# Tuning a minibinder against a TPM domain protein

The target, a TPM domain-containing protein from Pseudomonadota: MRDRLIRLLRHCWLDEDDARRALGPVALERIEQRVRASEAAHSGEIRVCVEAGLPLGYLWRNVDAHDRALSLFGKLRVWDTEHNNGVLIYLLLADHRIEIVADRGLTRHVDAAGWQAIVDGMGAAFRERRFEDGLHAAIDAVDAVLREHFPAAPGGGNPNELPDTPVLR

The starting design, a 65-residue minibinder: SERRAKRLKIAFEMVFNPDITSEVFKEKISDIYDVPEEERDFLLIKFFKTDYPDDVSVFSRKWKQ

Computed backbone of the complex, before any changes:
Amino acid sequence: MRDRLIRLLRHCWLDEDDARRALGPVALERIEQRVRASEAAHSGEIRVCVEAGLPLGYLWRNVDAHDRALSLFGKLRVWDTEHNNGVLIYLLLADHRIEIVADRGLTRHVDAAGWQAIVDGMGAAFRERRFEDGLHAAIDAVDAVLREHFPAAPGGGNPNELPDTPVLR
Amino acid sequence: SERRAKRLKIAFEMVFNPDITSEVFKEKISDIYDVPEEERDFLLIKFFKTDYPDDVSVFSRKWKQ
Repeated sequence: MRDRLIRLLRHCWLDEDDARRALGPVALERIEQRVRASEAAHSGEIRVCVEAGLPLGYLWRNVDAHDRALSLFGKLRVWDTEHNNGVLIYLLLADHRIEIVADRGLTRHVDAAGWQAIVDGMGAAFRERRFEDGLHAAIDAVDAVLREHFPAAPGGGNPNELPDTPVLR
Repeated sequence: SERRAKRLKIAFEMVFNPDITSEVFKEKISDIYDVPEEERDFLLIKFFKTDYPDDVSVFSRKWKQ
């Protein structure tokens, strides 16, 4: 009972969270520009989603960051790529959770330890309050994988029509 | 008949082209978008956790207590 109330209050009262202050509109615009620049060089999809907290209906059903990341991977159509090479980087700030969802086209090239190293690197940066730097480093690591294994065709763009804008709720 | 030949070709291609299962996956997930939005999120969670648990991988970290 008390633990649920505390979690509910965290999801409602994030104005004092260091990550939320660091990941404001200007920082997210820089992240968007980095994702857009990456996608010019490869045929994959990188999607970044930052949520301050979950809607109350999801909290009531005990949905966690893992489940939310899966629903967002589906809803944002990150699965909808020709080579199954989409990645979602999801942050749930109220619960201090990082989730990376990688499609099977990418996990064929980078094993679980490689992906976990990216997530662990983000965690280390976030513990030092370097939220934007941690996101940029994760995007750079994913970009390197995508450029190596799924380079864009000469003069071609990304065939996906999905928006690249980071989602802040 | 031609329908039987088509099914045999699809089965053969599934053995030699693992991306065929990806097309079935994408067809199935597209059906979820016909569902009203209020139910859609939970069906997507079920889809990736239960129905097709091997199609994506999730890597997690909590950075603060």

The site combines an exposed strand edge with the helices around it. The binder's only strand pairs with the target strand running from His96 to Asp103, and just beyond it binder Trp63 sits in a pocket lined by target Leu93, Ile98, Gly123, Phe126 and Phe131. Binder helix 3 lies along the target helix spanning His66 to Lys75, while helix 2 rests near target Trp79.

All structures and binding outcomes here come from computation, not experiment. Each candidate adds mutations to the current lead, the best binder so far.

## The loops and the paired strand

Problem: What does Y33E/D55L/Q65N do to the starting design?

Solution: It is predicted to bind better and becomes the current lead. Binder Tyr33 lay against target Arg77 and Trp79 and made hydrogen bonds there; Glu33 instead forms a salt bridge with Arg77. Binder Leu55 gives up a salt bridge to target Arg104 but keeps the backbone hydrogen bond, and position 65 stays free. No single mutation can be credited.

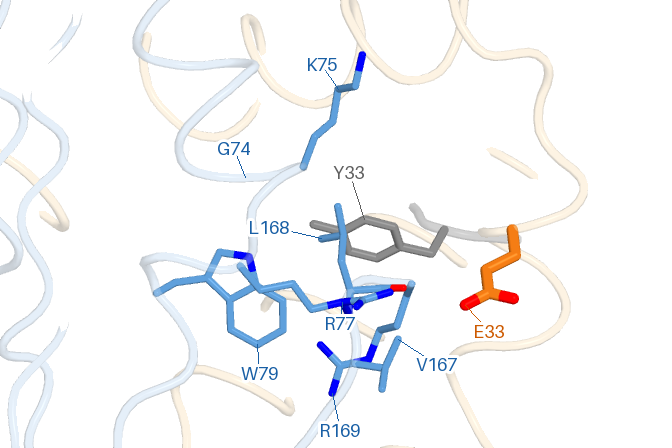
Y33E near target Gly74, Arg77 and Trp79, with the old side chain gray, the new one orange and target residues blue. Throughout, dashed lines are the polar contacts of just the one model drawn; some don't hold up in repeat predictions, and the text doesn't count them.

Problem: How does K49S/V58L/K62Y compare with the current lead?

Solution: It scores below the lead. Shortening binder Lys49, in helix 3, removes its salt bridge to target Asp67, a plausible cost. On the binder strand, Leu58 meets the same partners as valine, and Tyr62 extends from target Arg97 to Asp95 and His96, apparently without compensating.

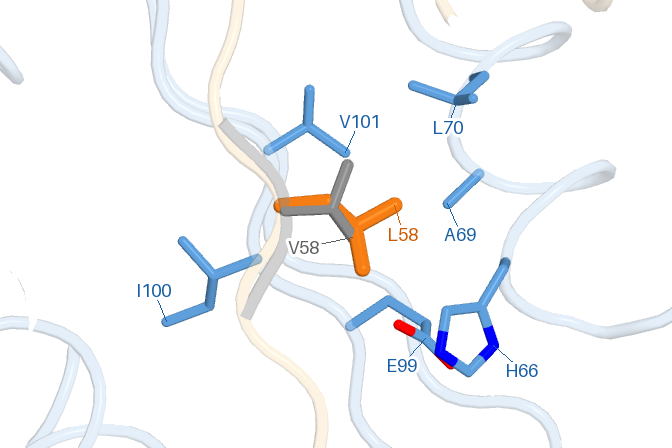
V58L beside target His66, Leu70 and Val101.

Problem: Does K26E/I32K/V56Y help or hurt?

Solution: It is expected to hurt. Binder positions 26 and 32 have no lasting contact before or after. At strand position 56, tyrosine keeps target Phe73 and Val101 but trades Asp103 for Leu70, and the binder shifts. The ring may be too bulky for valine's place, though the charge changes could also matter.

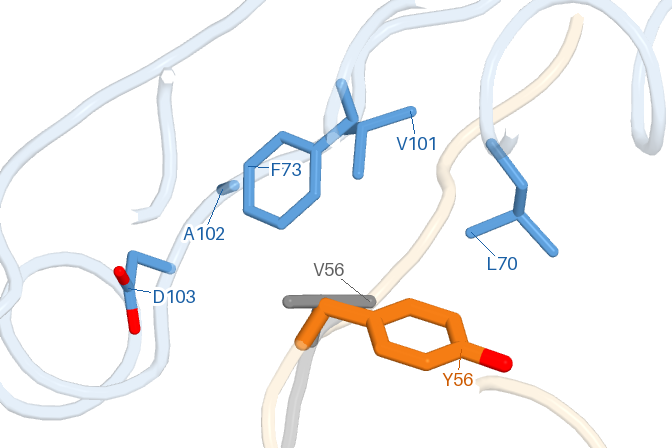
V56Y among target Leu70, Phe73 and Val101.

## Around the target's Phe126 pocket

Problem: What happens with L8W/F59V/W63V?

Solution: Predicted binding is far weaker. Both valines keep their backbone hydrogen bonds, but binder Val63 cannot reach target Leu93 and Phe131 as tryptophan did, and binder position 59 exchanges target Ala112 for Val119. Binder position 8 remains off the interface. Strand pairing seems insufficient without the aromatic bulk.

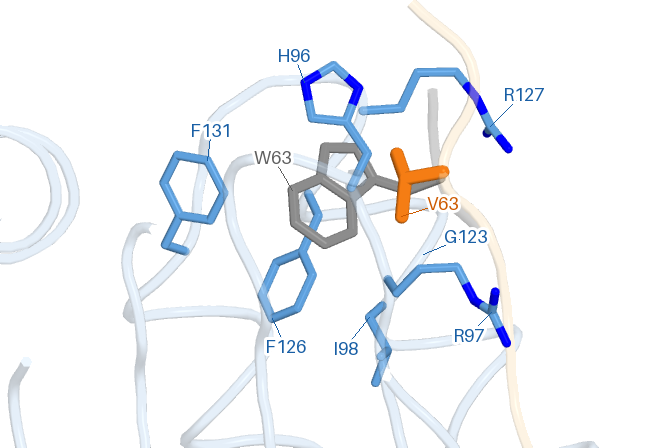
W63V with target Ile98, Phe126, Arg127 and Phe131.

Problem: Where does E38Y/D41V/W63M land?

Solution: Far below the lead. The candidate cannot be placed reliably on the target, so its contacts are unknown. It removes the pocket tryptophan and the helix 3 acids that paired with target Arg61, Arg68 and Lys75; any of these losses could contribute.

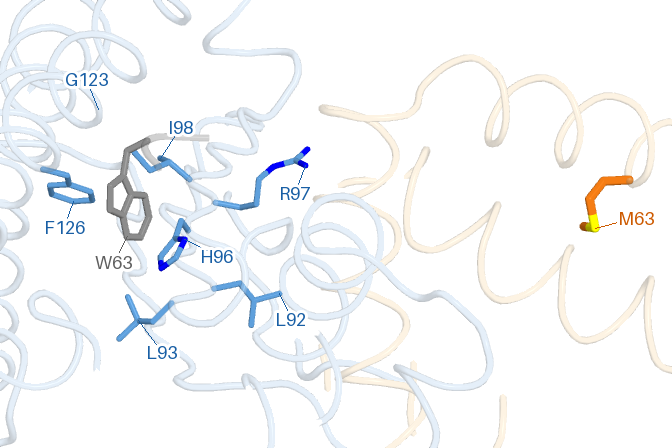
W63M laid onto the earlier design's pose, near target Leu93, Ile98 and Phe126.

Problem: How does V15Q/W63E fare?

Solution: It is predicted to bind worse. Binder Glu63 finds a salt bridge with target Arg127 but abandons Leu93, Ile98 and Phe131, probably a poor exchange in a greasy pocket. In helix 1, binder Gln15 also loses valine's contact with target Trp79.

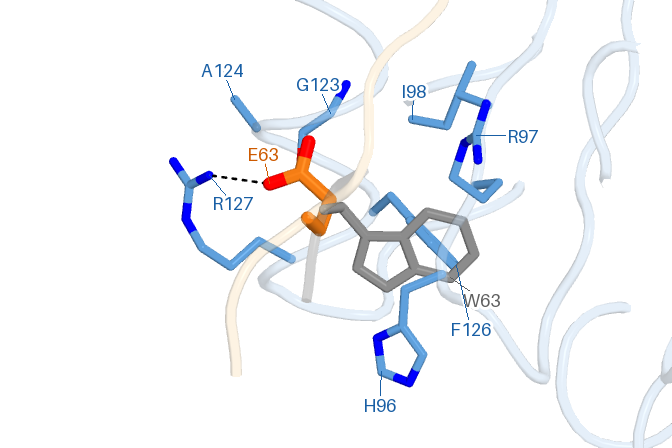
W63E near target Gly123, Phe126 and Arg127.

Problem: What is the effect of V56Y/V58A/R61Y?

Solution: This candidate scores below the lead. Binder Ala58 only grazes the surface that valine covered around target His66, Leu70 and Val101. Binder Tyr61 replaces a like-charge encounter with target Arg127 by a hydrogen bond, but forfeits the salt bridge to Asp120. Binder Tyr56 loses target Phe73 and Asp103. The strand probably fits less snugly overall.

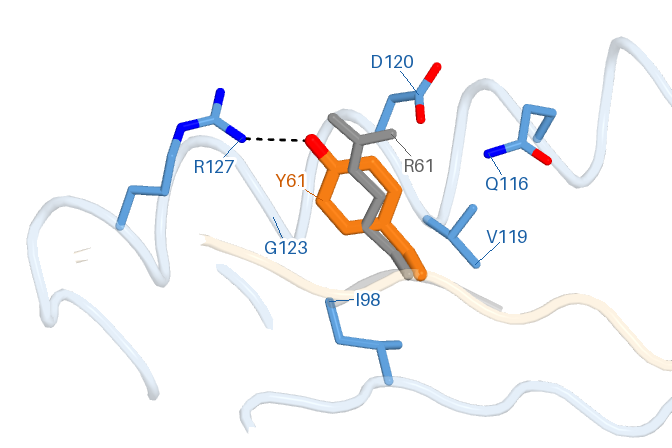
R61Y beside target Val119, Asp120 and Arg127.

## The binder's helices

Problem: Does F25L/I32L change the prediction?

Solution: It scores about level, so the lead stays. In helix 2, binder Leu25 rests on target Trp79 as phenylalanine did, one hydrophobic side chain standing in for another. Binder position 32 has no stable partner either way.

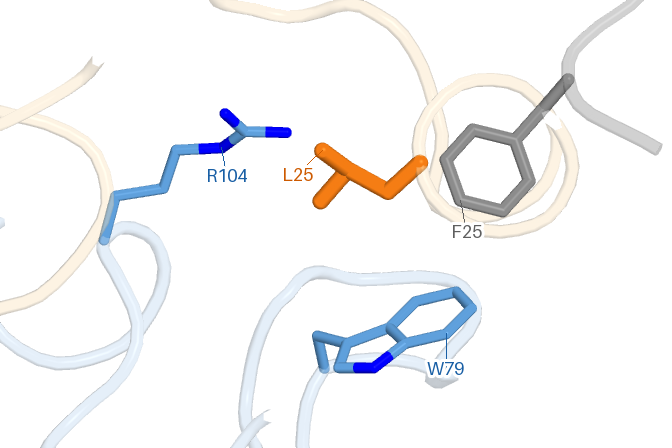
F25L near target Trp79 and Arg104, with the old binder laid onto the new pose.

Problem: What does A11K do?

Solution: Predicted binding is essentially unchanged. This helix 1 position makes no steady contact as alanine or lysine, which probably explains why the added length and charge are tolerated in this pose.

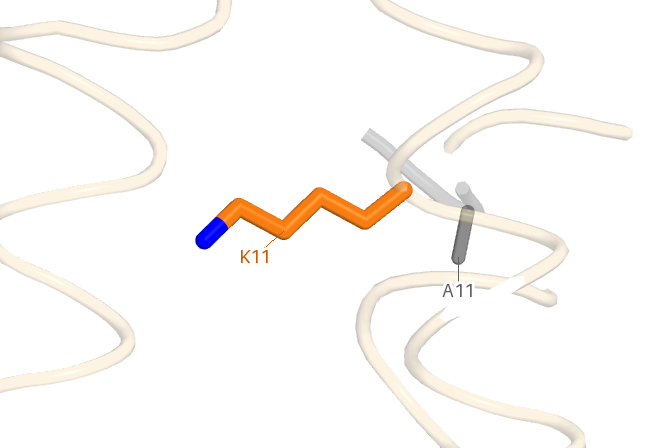
A11K with the old binder laid onto the new pose and no target residue close enough to draw.

Problem: How does M14Y/K26H compare?

Solution: It roughly ties with the lead. Binder position 14 remains unengaged. His26, in binder helix 2, gains a hydrogen bond to target Arg77 while binder Glu33 loses its salt bridge to that residue, so gain and loss may cancel.

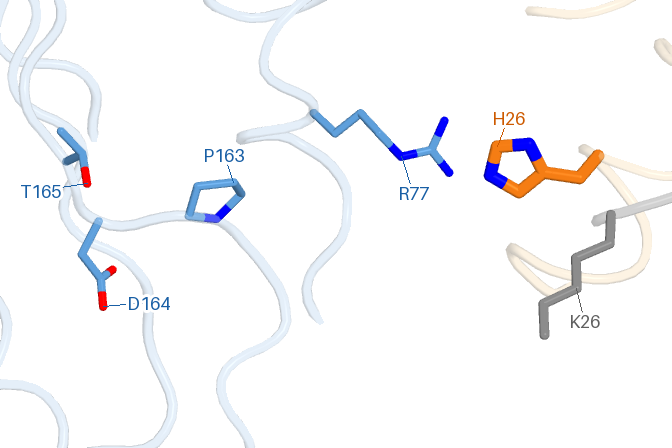
K26H beside target Arg77, Pro163 and Asp164.

Problem: What about F25L alone?

Solution: It is predicted to bind far more tightly and becomes the current lead. The binder shifts, with position 25 leaving target Trp79 for Trp60. Helix 1 engages the target's N-terminal region, where binder Arg4 hydrogen-bonds to the backbone of target Trp13 and forms a salt bridge with Asp15.

The gain probably comes from this rearrangement more than from leucine's own contact. The same mutation gave no such shift alongside I32L, a difference the contacts do not explain.

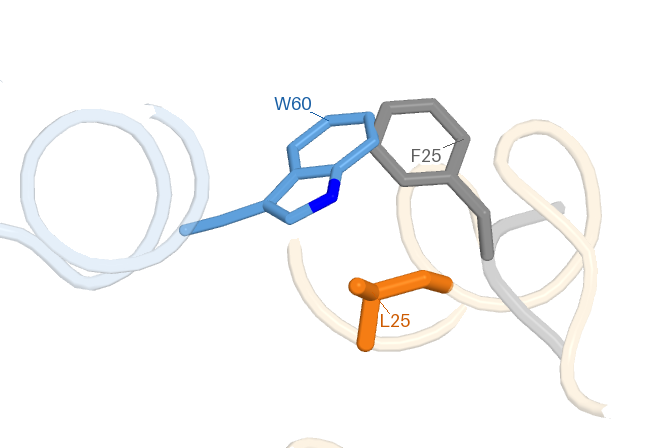
F25L beside target Trp60, with the old binder laid onto the new pose.

Problem: Does E38I help or hurt?

Solution: It is expected to do neither. Binder Glu38, in helix 3, only brushes the target in the new pose, so there is little to lose. Isoleucine settles against target Gly57 and Tyr58, while some contacts elsewhere slip away.

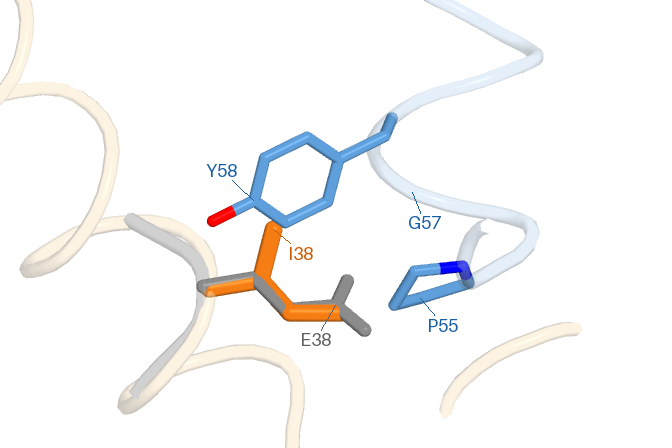
E38I near target Pro55, Gly57 and Tyr58.

Problem: Where does S22I/D41Y land?

Solution: It scores about the same as the lead. Binder Tyr41 loses aspartate's salt bridges to target Arg68 and Lys75 and its hydrogen bond to Tyr58. Gains may offset this: binder Ile22 touches target Arg61 as well as Trp60, and binder Glu38 takes over hydrogen bonding to target Tyr58.

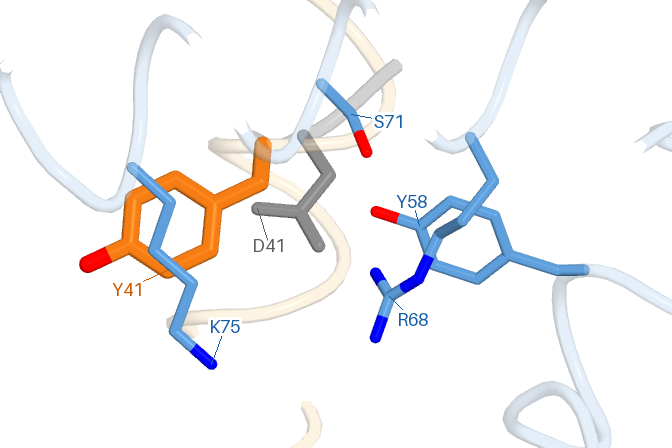
D41Y among target Tyr58, Arg68, Ser71 and Lys75.

Problem: What follows from R4W/S22W/K62M?

Solution: Much weaker predicted binding. Binder Trp4 loses arginine's hold on target Trp13, Asp15 and Asp18, and binder Arg7 loses contacts too. Binder position 22 moves from target Trp60 to Trp79 and Asp80, while binder Met62 keeps lysine's partners. This looks like a return to the earlier arrangement, which either tryptophan might cause.

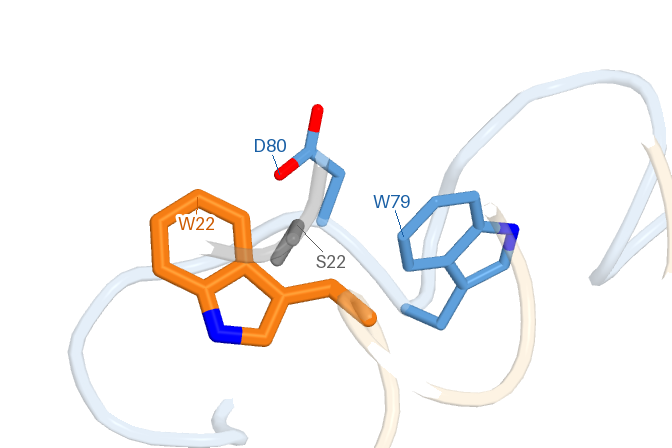
S22W near target Trp79 and Asp80, with the old binder laid onto the new pose.

## The Trp60 surface and the strand's end

Problem: How does I20L/Y52N fare?

Solution: It scores above the current lead and replaces it. Both mutations lie in binder loops. Leu20 reaches target Trp60, where isoleucine had no steady contact, and binder Ser22 now hydrogen-bonds to that tryptophan. Binder position 52 stays off the interface. Covering the aromatic ring is the likelier explanation, though neither mutation is tested alone.

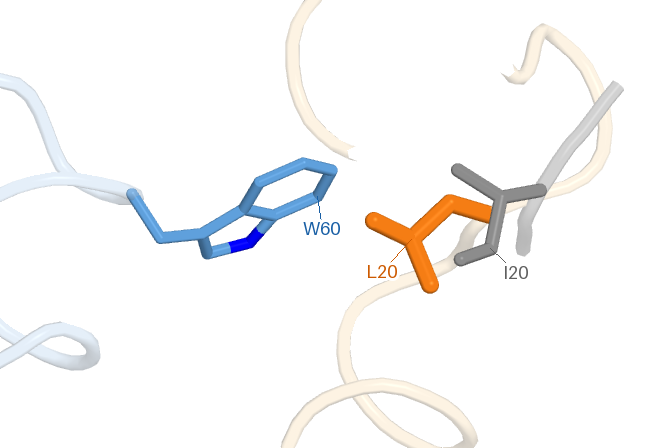
I20L beside target Trp60.

Problem: What does K62V do?

Solution: Predicted binding holds steady, and the lead is retained. Binder Val62 keeps target Arg97 but loses His96. Lysine made no salt bridge here, so its charge appears dispensable.

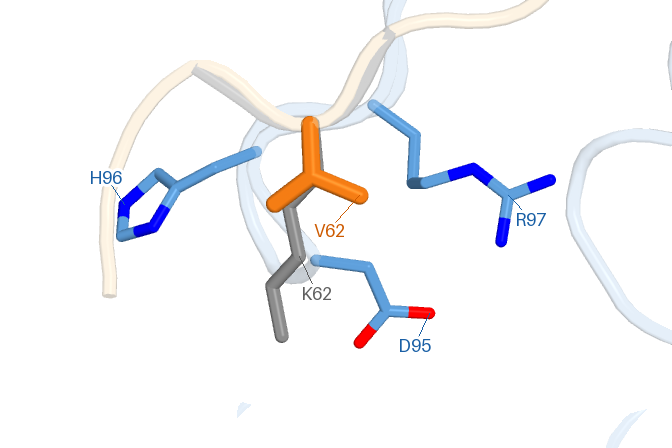
K62V near target Asp95, His96 and Arg97.

Problem: How does L8Y/S22I/W63F compare?

Solution: It is predicted to bind far worse. Binder Leu8 nestled against target Leu9, Cys12 and Trp13; tyrosine loses those contacts, binder Arg4 lets go, and helix 2 returns to target Trp79. Binder Phe63 retains most pocket contacts, and S22I appeared earlier in a neutral candidate. Suspicion therefore falls on the bulkier residue at position 8, without proof.

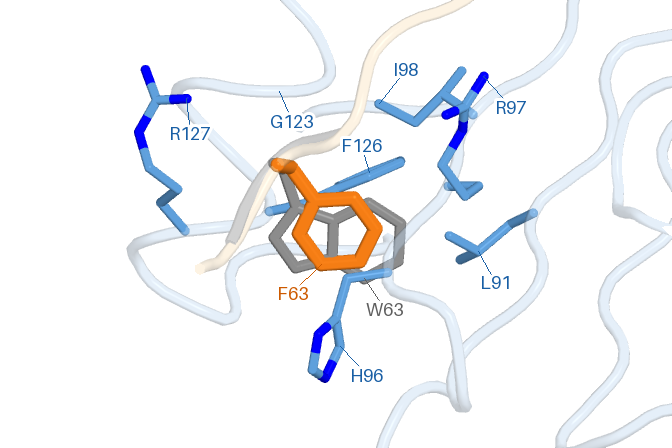
W63F among target Leu91, Ile98, Gly123 and Phe126.

Problem: What is the effect of M14Y alone?

Solution: It scores far below the lead. Binder Met14 fitted between target Leu8, Leu59 and Trp60, whereas Tyr14 has no stable contact, and binder Arg4 loses its partners too. A rigid ring probably cannot fit where flexible methionine does. The same mutation was tolerated alongside K26H, when position 14 lay outside the interface.

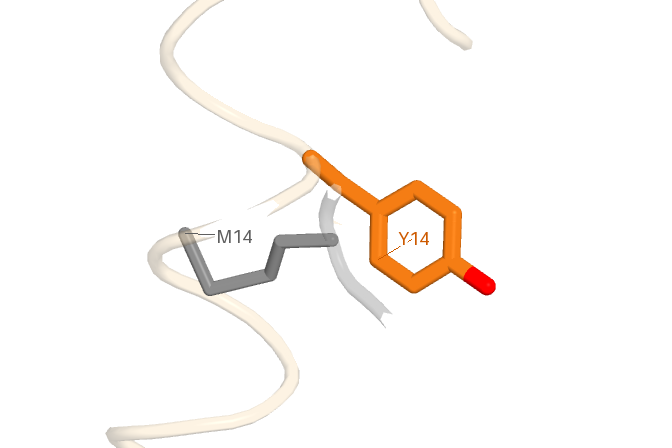
M14Y with the old binder laid onto the new pose and no target residue near enough to show.

## The whole interface

The best design carries I20L/F25L/Y33E/Y52N/D55L/Q65N and is predicted to bind far better than the start.

Its sequence: SERRAKRLKIAFEMVFNPDLTSEVLKEKISDIEDVPEEERDFLLIKFFKTDNPDLVSVFSRKWKN

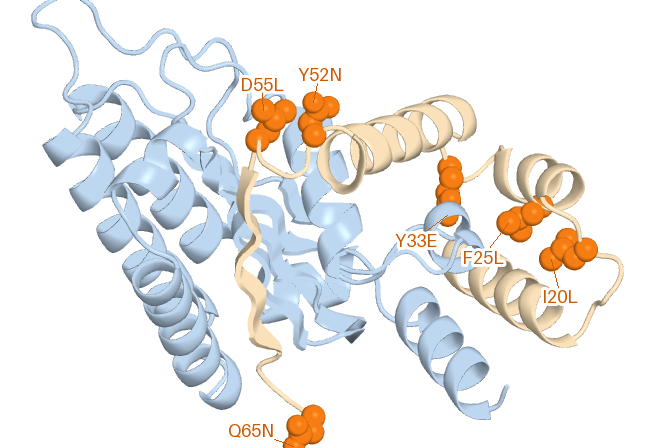
The final complex, with the target pale blue, the binder pale orange and side chains that differ from the start as orange spheres.

The predictions favor a binder strand paired with the target's exposed edge, with compact valines at binder positions 56 and 58, phenylalanine at 59 and arginine at 61 facing target Asp120. Tryptophan at binder position 63 fills the hydrophobic pocket. Every candidate replacing it scores lower, although each also carries other mutations.

On binder helix 3, the favored design places hydrophobic Phe48 against target Leu70 and Phe73, Lys49 opposite target Asp67, and Asp41 opposite target Arg68 and Lys75. That acid appears replaceable when neighbors compensate, and binder positions 38 and 62 also tolerate change.

The largest predicted gain accompanies helix 1 docking on the target's N-terminal region. That arrangement uses a positive binder Arg4 near target Asp15, nonaromatic hydrophobic residues at binder positions 8 and 14, and binder leucines 20 and 25 around target Trp60. The predictions argue against bulky rings at binder positions 4, 8, 14 and 56, most directly at 14, and against small or charged residues at 63.